Student: One site on this target, a DUF7574 domain-containing protein from a marine sediment metagenome, puts aspartates and glutamates beside greasy tryptophan rings. How does a minibinder satisfy both kinds of chemistry?

The target is: MAGNIYYSPEDFGLKVFAMAEKEPDYDFSMFVVWVDGEGMLFYAEDSGCSCPSPFEDIRHITQLLRIGDDRFGLESFYQTLSAWKEWNEGVSTDYLRRKVREHMEKRSG

The starting binder is: MSEAEAKRILRELKAAYREVKEEAKSARTKEERERALENMERRIEALERLIERVEASGSFSGPNLAFLRLMERVAARNYRRFKRKFAELGQ

Here is the predicted structure of the unmutated complex.
């Protein structure tokens, strides 16, 4: 059985590509982007009160969202990330956004 | 609907959800836990109804709809986790 997708992403054929995280206090909140061996990016967010392993409910790669090469896929990712940033007041997503933009630009040519 | 009106609605909903979440975190007795779960469920249902209305009418911008959808996802996920936690504590 595959392990936790955040702590053992290799079990899913993935590596953590970049992430943003609220400074842990009582609750955690994370936005994680993974990359597979073909350079495809996948993402999810998770949050909780103090105890559960992050992303414990994700058992299959199909439960992640994929950043598609088309405009819709990239716009959907940016809207999701912006909503997460707003939900988690004060957390910077600039690094994550830059990493993804640079990667997608390289893929398109 | 104006962007300012949409943002006010979203802030009010976030505040209302935060209150319900804090009630669940503080719940100790069986009665308190049942009440907290009912209140969480009620907030989730209200969010679902609002999402349906704004999708049908197109009254929220893309970013505001994305925020509303995130709020509903967070609320639903927390509800499942508290429900599981309370069931474990009751055994």
């Amino acid at each position: 059985m595959a392990g936790n997708i955040y702590y053992s992403p290799e079990d899913f054929g993935l590596k953590v590509f970049a992430m943003a995280e609220k400074e842990p206090d009582y609750d955690f909140s994370m936005f994680v982007v993974w990359v597979d061996g073909e350079g495809m990016l996948f993402y999810a967010e998770d949050s909780g009160c103090s105890c559960p392993s992050p992303f414990e409910d994700i058992r299959h790669i199909t439960q992640l969202l994929r950043i598609g090469d088309d405009r819709f896929g990239l716009e959907s990712f940016y809207q999701t990330l912006s909503a997460w940033k707003e939900w988690n007041e004060g957390v910077s997503t600039d690094y994550l956004r830059r990493k993804v933009r640079e990667h997608m630009e390289k893929r398109s040519g | 609907m104006s962007e300012a009106e949409a943002k006010r609605i979203l802030r009010e909903l976030k505040a209302a959800y935060r209150e319900v979440k804090e009630e669940a975190k503080s719940a100790r007795t069986k009665e308190e836990r049942e009440r907290a779960l009912e209140n969480m469920e009620r907030r989730i249902e209200a969010l679902e109804r609002l999402i349906e209305r704004v999708e049908a009418s197109g009254s929220f911008s893309g970013p505001n709809l994305a925020f509303l959808r995130l709020m509903e996802r967070v609320a639903a996920r927390n509800y499942r986790r508290f429900k599981r936690k309370f069931a474990e504590l009751g055994q």

Tutor: The binder's third helix lays hydrophobic side chains against the target's helical Ala83, Trp84 and Trp87, and extends arginines toward an acidic strand and loop. Its first helix adds lysines and a tyrosine. All structures and outcomes here are computational estimates, and none has been measured. Each mutant changes the binder and is compared with the reference, the best design so far.

Student: What happens with Arg81Tyr and Phe82Met?

Tutor: The mutant scores far below the reference. Arg81, on the third helix, forms salt bridges with the target's Asp46 and Asp57 and a hydrogen bond to its Ser47 backbone, while Phe82 has no steady contact. The mutant cannot be placed reliably. Losing the charge is a plausible cause, though the changes come together.

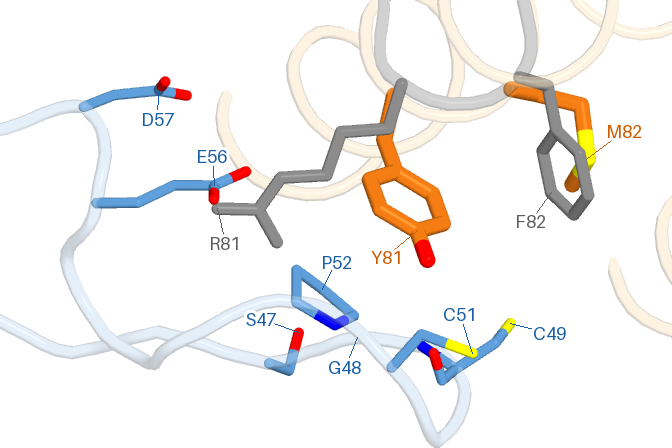
Arg81Tyr and Phe82Met overlaid on the reference pose near target Ser47, Cys49 and Asp57, with old side chains gray, new ones orange and target residues blue. Here and below, any dashes link polar atoms that lie close in one sampled model; a bond that most other predictions lack is treated as absent in the text.

Student: How about Ala66Pro with Leu70Trp?

Tutor: This pair ranks far worse, with no dependable binding geometry. Ala66 rests against the target's Gln79, and Leu70 nestles among its Glu45, Ala83, Trp84 and Trp87. Proline could disrupt the third helix, and tryptophan could overfill that space.

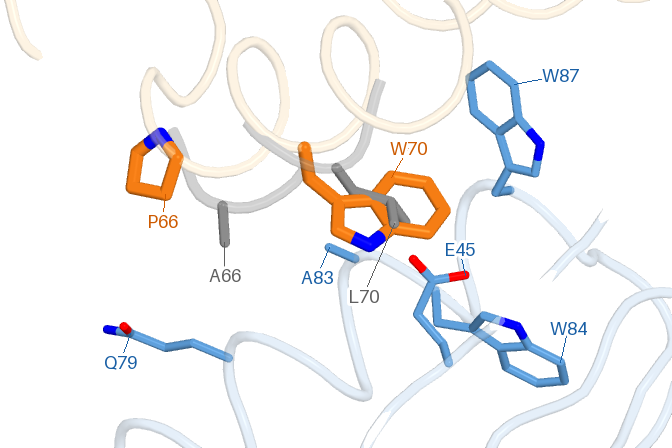
Ala66Pro and Leu70Trp beside target Gln79, Ala83, Trp84 and Trp87.

Student: And Arg81Leu by itself?

Tutor: It is predicted to impair binding severely. Leucine can neither pair with the target's Asp46 and Asp57 nor donate a side-chain hydrogen bond to Ser47, and the model finds no convincing placement. Here the loss belongs to position 81 alone.

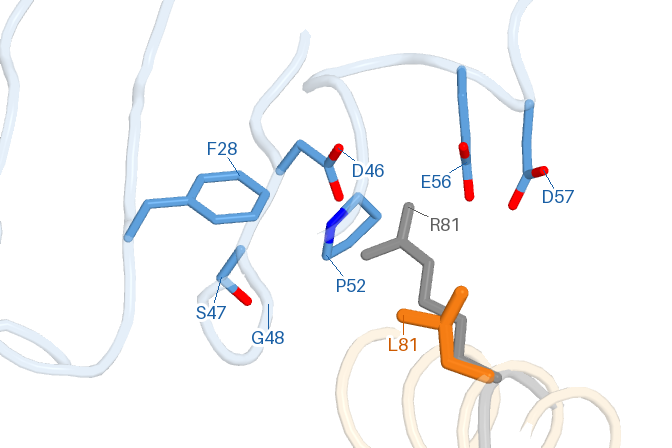
Arg81Leu overlaid on the reference pose near target Asp46, Ser47 and Asp57.

Student: What do Glu72Arg and Arg77Lys do?

Tutor: They are far inferior by the score, leaving the arrangement uncertain. Glu72 has no steady contact, but Arg77 forms salt bridges with Glu45 and Asp46 on the target's strand, lies against Asp46 and hydrogen-bonds to Ser47. Lysine keeps the charge but may lack the reach for all this. The pair cannot separate the effects.

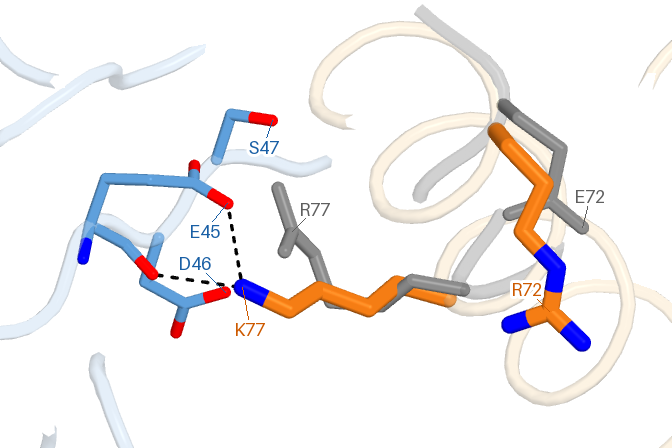
Glu72Arg and Arg77Lys with target Glu45, Asp46 and Ser47.

Student: What about Lys7Asn with Arg77Tyr?

Tutor: That mutant ranks far worse. Lys7, on the first helix, pairs with the target's Glu86, so both changes remove a positive charge facing an acid. Weaker attraction may be why no reliable complex emerges.

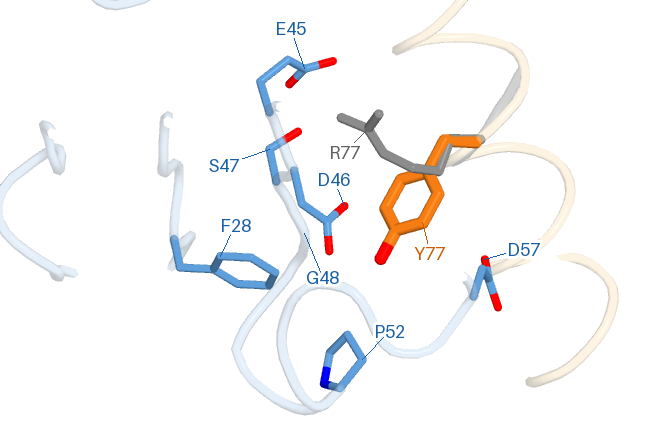
Arg77Tyr overlaid on the reference pose near target Glu45, Asp46 and Ser47.

Student: Suppose Arg77Tyr comes with Lys14Arg and Gly62Lys.

Tutor: The trio scores far below the reference and cannot be placed with confidence. Lys14 lies against the target's Trp87 and hydrogen-bonds to its backbone, while Gly62 only grazes Gln79. Positive charge added elsewhere does not rescue a design lacking Arg77, although the other changes may do harm of their own.

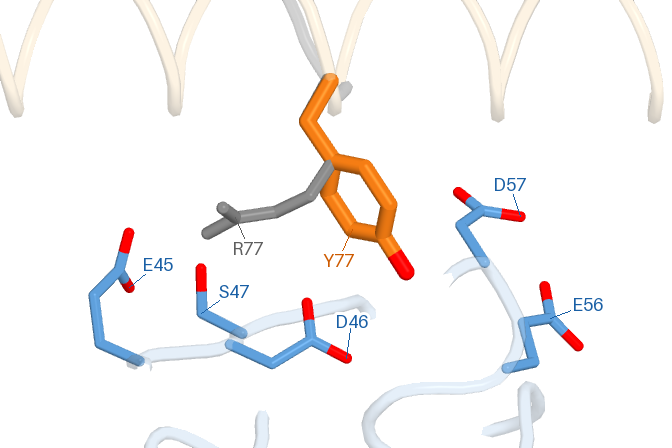
Arg77Tyr overlaid on the reference pose near target Glu45, Asp46 and Asp57.

Student: How do Phe67Gly, Arg73Ala and Arg77Asp fare?

Tutor: Together they are predicted to impair binding greatly, and no clear pose remains. Glycine gives up the side chain covering the target's Ala83, Glu86 and Trp87. Alanine cannot keep Arg73's salt bridge to target Glu45, and aspartate brings negative charge to an acidic strand. Any of these could contribute.

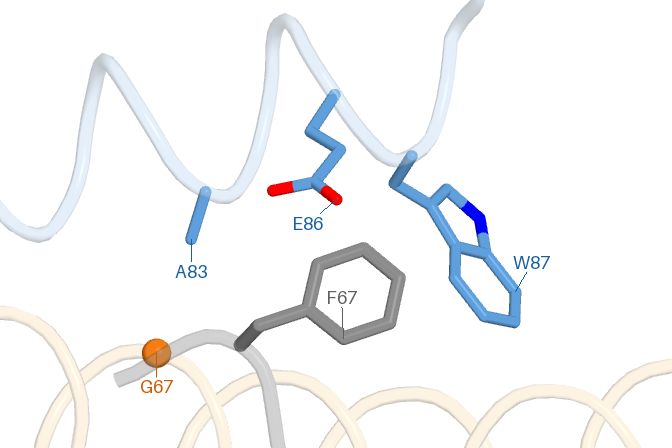
Phe67Gly overlaid on the reference pose near target Ala83, Glu86 and Trp87.

Student: And Lys7Phe with Val74Ala?

Tutor: They rank far worse, without a trustworthy placement. Phenylalanine cannot replace Lys7's charge pairing with target Glu86, and alanine offers less surface than Val74 does against target Trp87. Either loss might explain it.

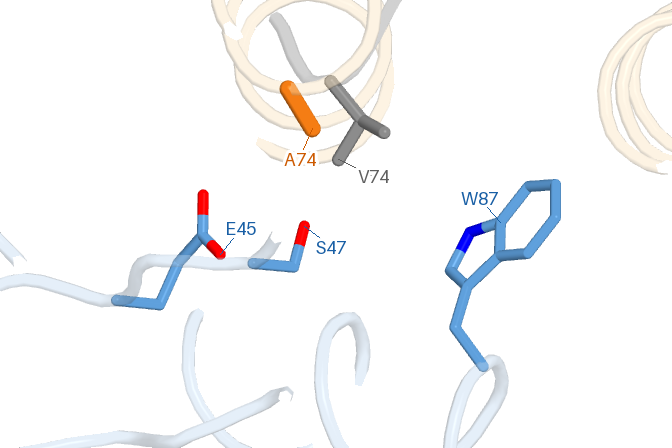
Val74Ala beside target Glu45, Ser47 and Trp87.

Student: What does Phe67Leu do?

Tutor: It scores above the reference and is carried forward. Leucine touches the same target residues as phenylalanine: Ala83, Glu86 and Trp87. The contacts therefore don't explain the gain, though a smaller hydrophobic side chain may settle more comfortably against that helix.

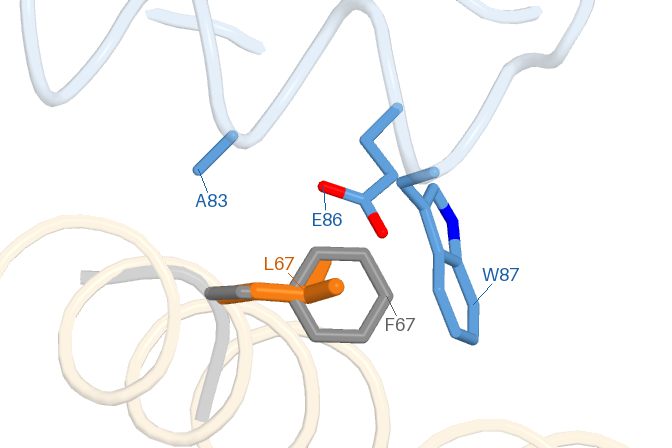
Phe67Leu beside target Ala83, Glu86 and Trp87.

Student: From there, what about Pro63Leu, Leu67Phe and Arg77Ile?

Tutor: The combination is far inferior by the score, and its pose is unresolved. Pro63 only brushes the target's Gln79, and Phe67 restores a residue that worked in the starting model. Suspicion falls mostly on Ile77, which cannot make arginine's polar contacts with target Glu45, Asp46 and Ser47, but it is not isolated.

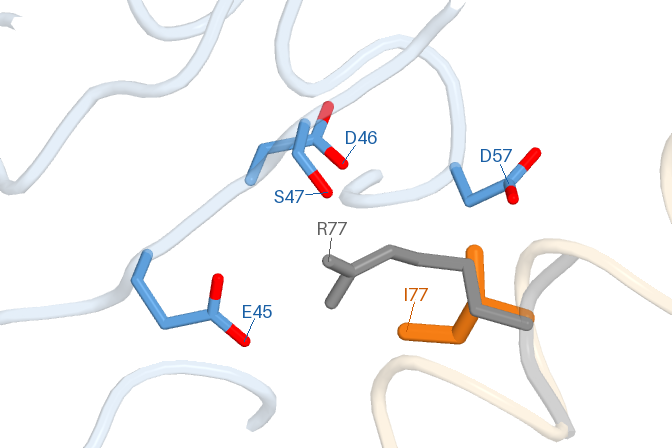
Arg77Ile overlaid on the reference pose near target Glu45, Asp46 and Ser47.

Student: How does Leu70Ile compare?

Tutor: It ranks worse. Isoleucine still meets the target's Glu45, Ala83 and Trp87 but loses Trp84, and a new contact between binder Arg81 and target Cys51 doesn't compensate. These side chains are isomers, so shape seems to matter: leucine branches farther from the backbone, which may help it reach Trp84.

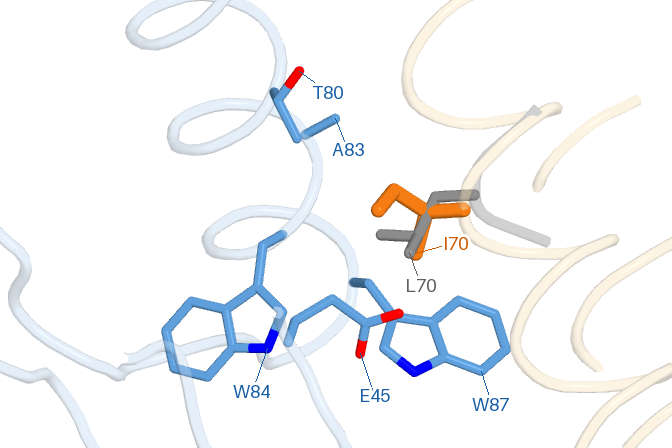
Leu70Ile among target Glu45, Ala83, Trp84 and Trp87.

Student: What of Lys25Arg with Arg81Val?

Tutor: The pair scores below the reference. On the first helix, Lys25's salt bridge to target Asp27 gives way to a glancing contact with Tyr26. Val81 leans on target Pro52 in place of arginine's polar contacts. Binder Arg77 loses target Glu45 and Ser47, and binder Lys14 loses a salt bridge it makes to target Glu89 in the reference. However, binder Arg80 picks up target Asp57, which may help explain why this mutant suffers less than Arg81Leu did.

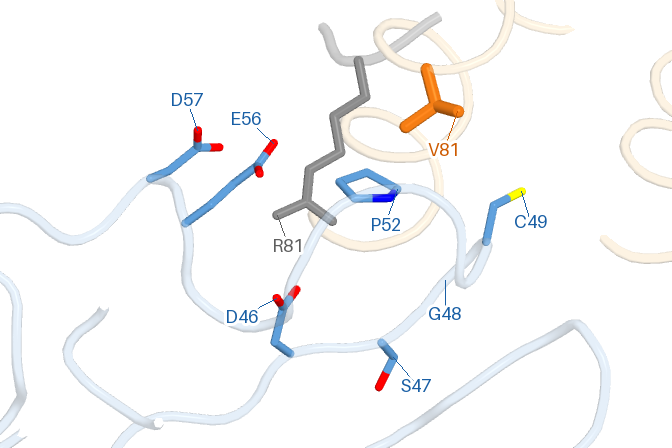
Arg81Val near target Asp46, Ser47, Pro52 and Asp57.

Student: And Lys14Met?

Tutor: This single change is predicted to impair binding sharply, with no reliable complex. Methionine could mimic lysine's greasy stem against target Trp87, but it lacks the charged tip that bonds to the Trp87 backbone and pairs with Glu89. That tip appears to be important.

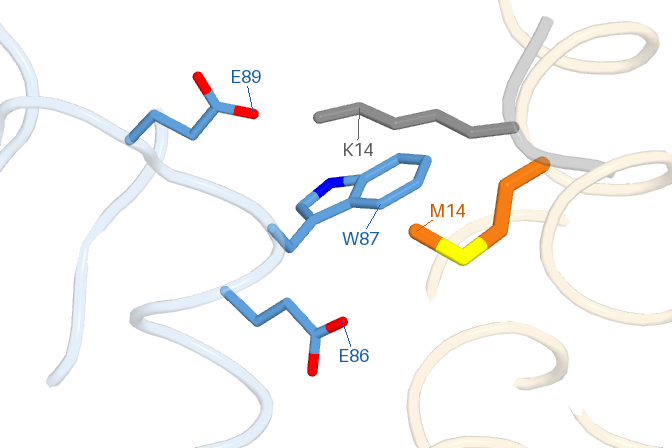
Lys14Met beside target Glu86, Trp87 and Glu89.

Student: What happens with Gly62Tyr and Arg81Asn?

Tutor: They rank far worse. Tyrosine, like glycine, only skims target Gln79. Asn81 gives up arginine's salt bridges and hydrogen bond, merely grazing target Gly48 and Cys49. Binder Arg77 shifts to target Asp57, losing its Glu45 salt bridge, Asp46 packing and Ser47 hydrogen bond, while binder Asn78 bonds to the target's Cys49 backbone. As with valine, replacing Arg81 accompanies a disturbed Arg77, suggesting that these arginines work together.

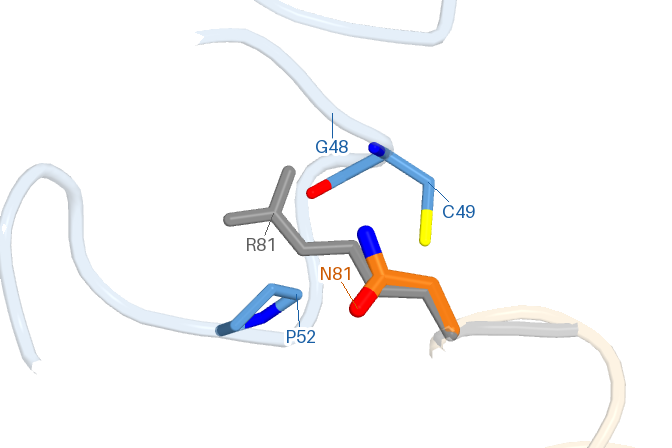
Arg81Asn near target Gly48, Cys49 and Pro52, with the reference binder overlaid on the new pose.

Student: How about Gly62Thr with Val74Ile?

Tutor: This mutant is superior by the score and becomes the reference. Threonine makes real contact with target Gln79, which glycine hardly reached. Isoleucine keeps valine's contact with target Trp87 and offers an extra carbon. Both may fill the interface better, but neither can take the credit alone.

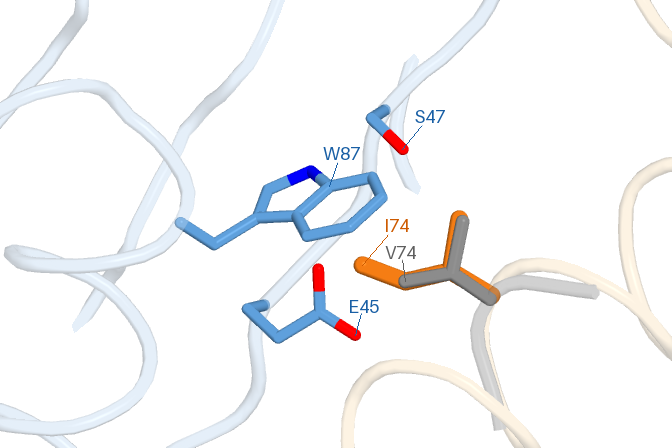
Val74Ile beside target Glu45, Ser47 and Trp87.

Student: What does Arg77Lys do on its own?

Tutor: It scores far below the reference. Lysine retains salt bridges to target Glu45 and Asp46 and bonds to the Glu45 backbone, but loses the Asp46 packing and the Ser47 hydrogen bond. Binder Arg73 also loses its salt bridge to Glu45. Charge alone seems insufficient, and arginine's broad, flat guanidinium group probably serves more partners at once.

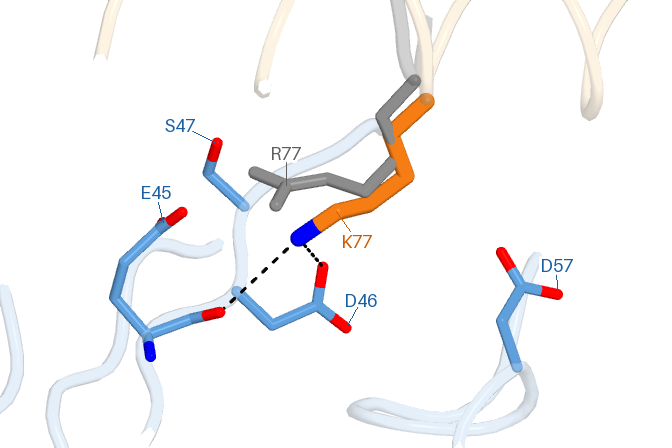
Arg77Lys near target Glu45, Asp46, Ser47 and Asp57.

Student: And Lys21Asp, Leu67Ile and Leu70Ile?

Tutor: They are far inferior by the score, with no credible placement. Aspartate replaces Lys21's salt bridge to target Asp27 with likely repulsion. Isoleucine also alters the shape at position 67, against target Ala83 and Glu86, and at position 70. Leu70Ile alone cost less in an earlier reference, so the other changes probably add to the damage.

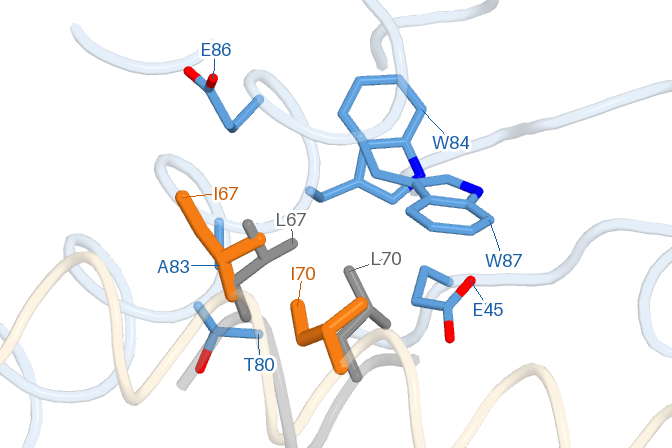
Leu67Ile and Leu70Ile near target Ala83, Trp84, Glu86 and Trp87.

Student: What about Arg18Leu, Glu19Arg and Glu55Arg?

Tutor: They are predicted to improve binding, and all three enter the reference. Positions 18 and 19 on the first helix and 55 on the second have no steady target contact before or after, so contacts offer no explanation. The binder becomes more positive overall, which might suit an acidic site.

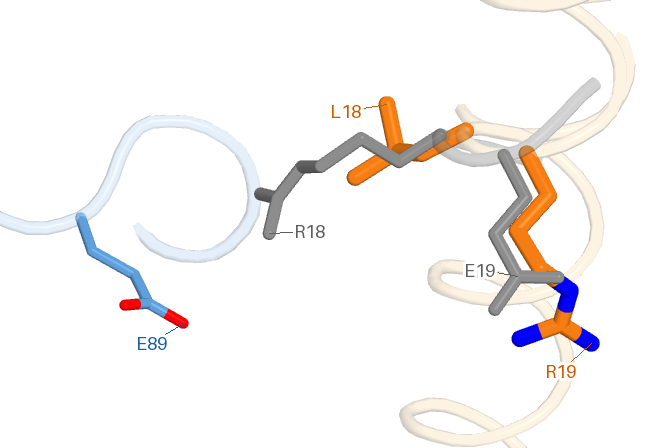
Arg18Leu and Glu19Arg with target Glu89.

Student: How do Leu70His, Arg73Lys and Arg81Thr fare?

Tutor: The mutant ranks far worse, and its position on the target is uncertain. Histidine brings polarity to where leucine meets the target's tryptophans, lysine shortens the reach toward its Glu45, and threonine cannot form salt bridges with its Asp46 and Asp57. Their shares cannot be separated.

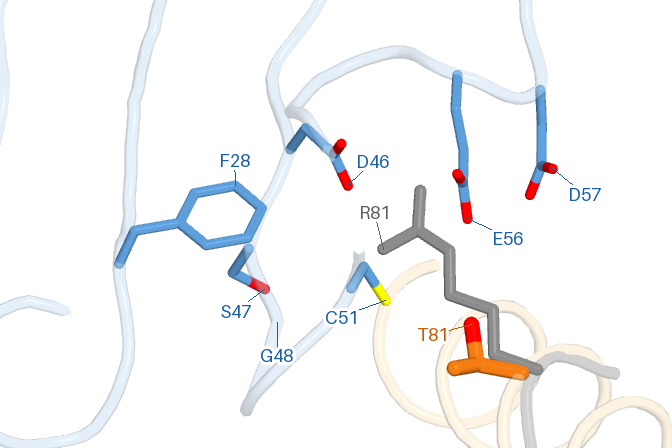
Arg81Thr overlaid on the reference pose near target Asp46, Ser47 and Asp57.

Student: Which design is best overall?

Tutor: The one carrying Phe67Leu, Gly62Thr, Val74Ile, Arg18Leu, Glu19Arg and Glu55Arg. It scores far above the start, and its interface is predicted with confidence.

Its sequence is: MSEAEAKRILRELKAAYLRVKEEAKSARTKEERERALENMERRIEALERLIERVRASGSFSTPNLALLRLMERIAARNYRRFKRKFAELGQ

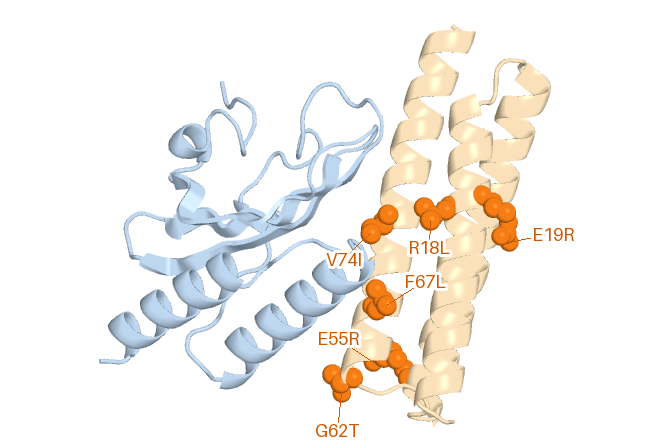
The whole final complex, with the target pale blue, the binder pale orange and side chains that differ from the start as orange spheres.

Student: So what does this target want from a binder?

Tutor: The predictions favor arginine at binder positions 77 and 81, facing the target's Glu45, Asp46, Ser47 and Asp57, and lysine at 14, by its Trp87 and Glu89. Single changes support each of these. Binder Lys7, Lys21, Lys25, Arg73 and Arg84 supply further salt bridges, though their individual worth is untested.

Against the target's helical patch, the predictions favor medium-sized aliphatic side chains: leucine at binder positions 67 and 70, and isoleucine at 74, with Tyr17 and Met71 also covering target Trp87. Thr62 meets target Gln79 at the edge, although its benefit is seen only together with Ile74.

They argue against removing the charge at 14 or 81, substituting even lysine at 77, or reshaping Leu70. Acids facing the target's acids, proline within the third helix and stripped-down hydrophobic contacts also look unfavorable, though those appear only alongside other changes.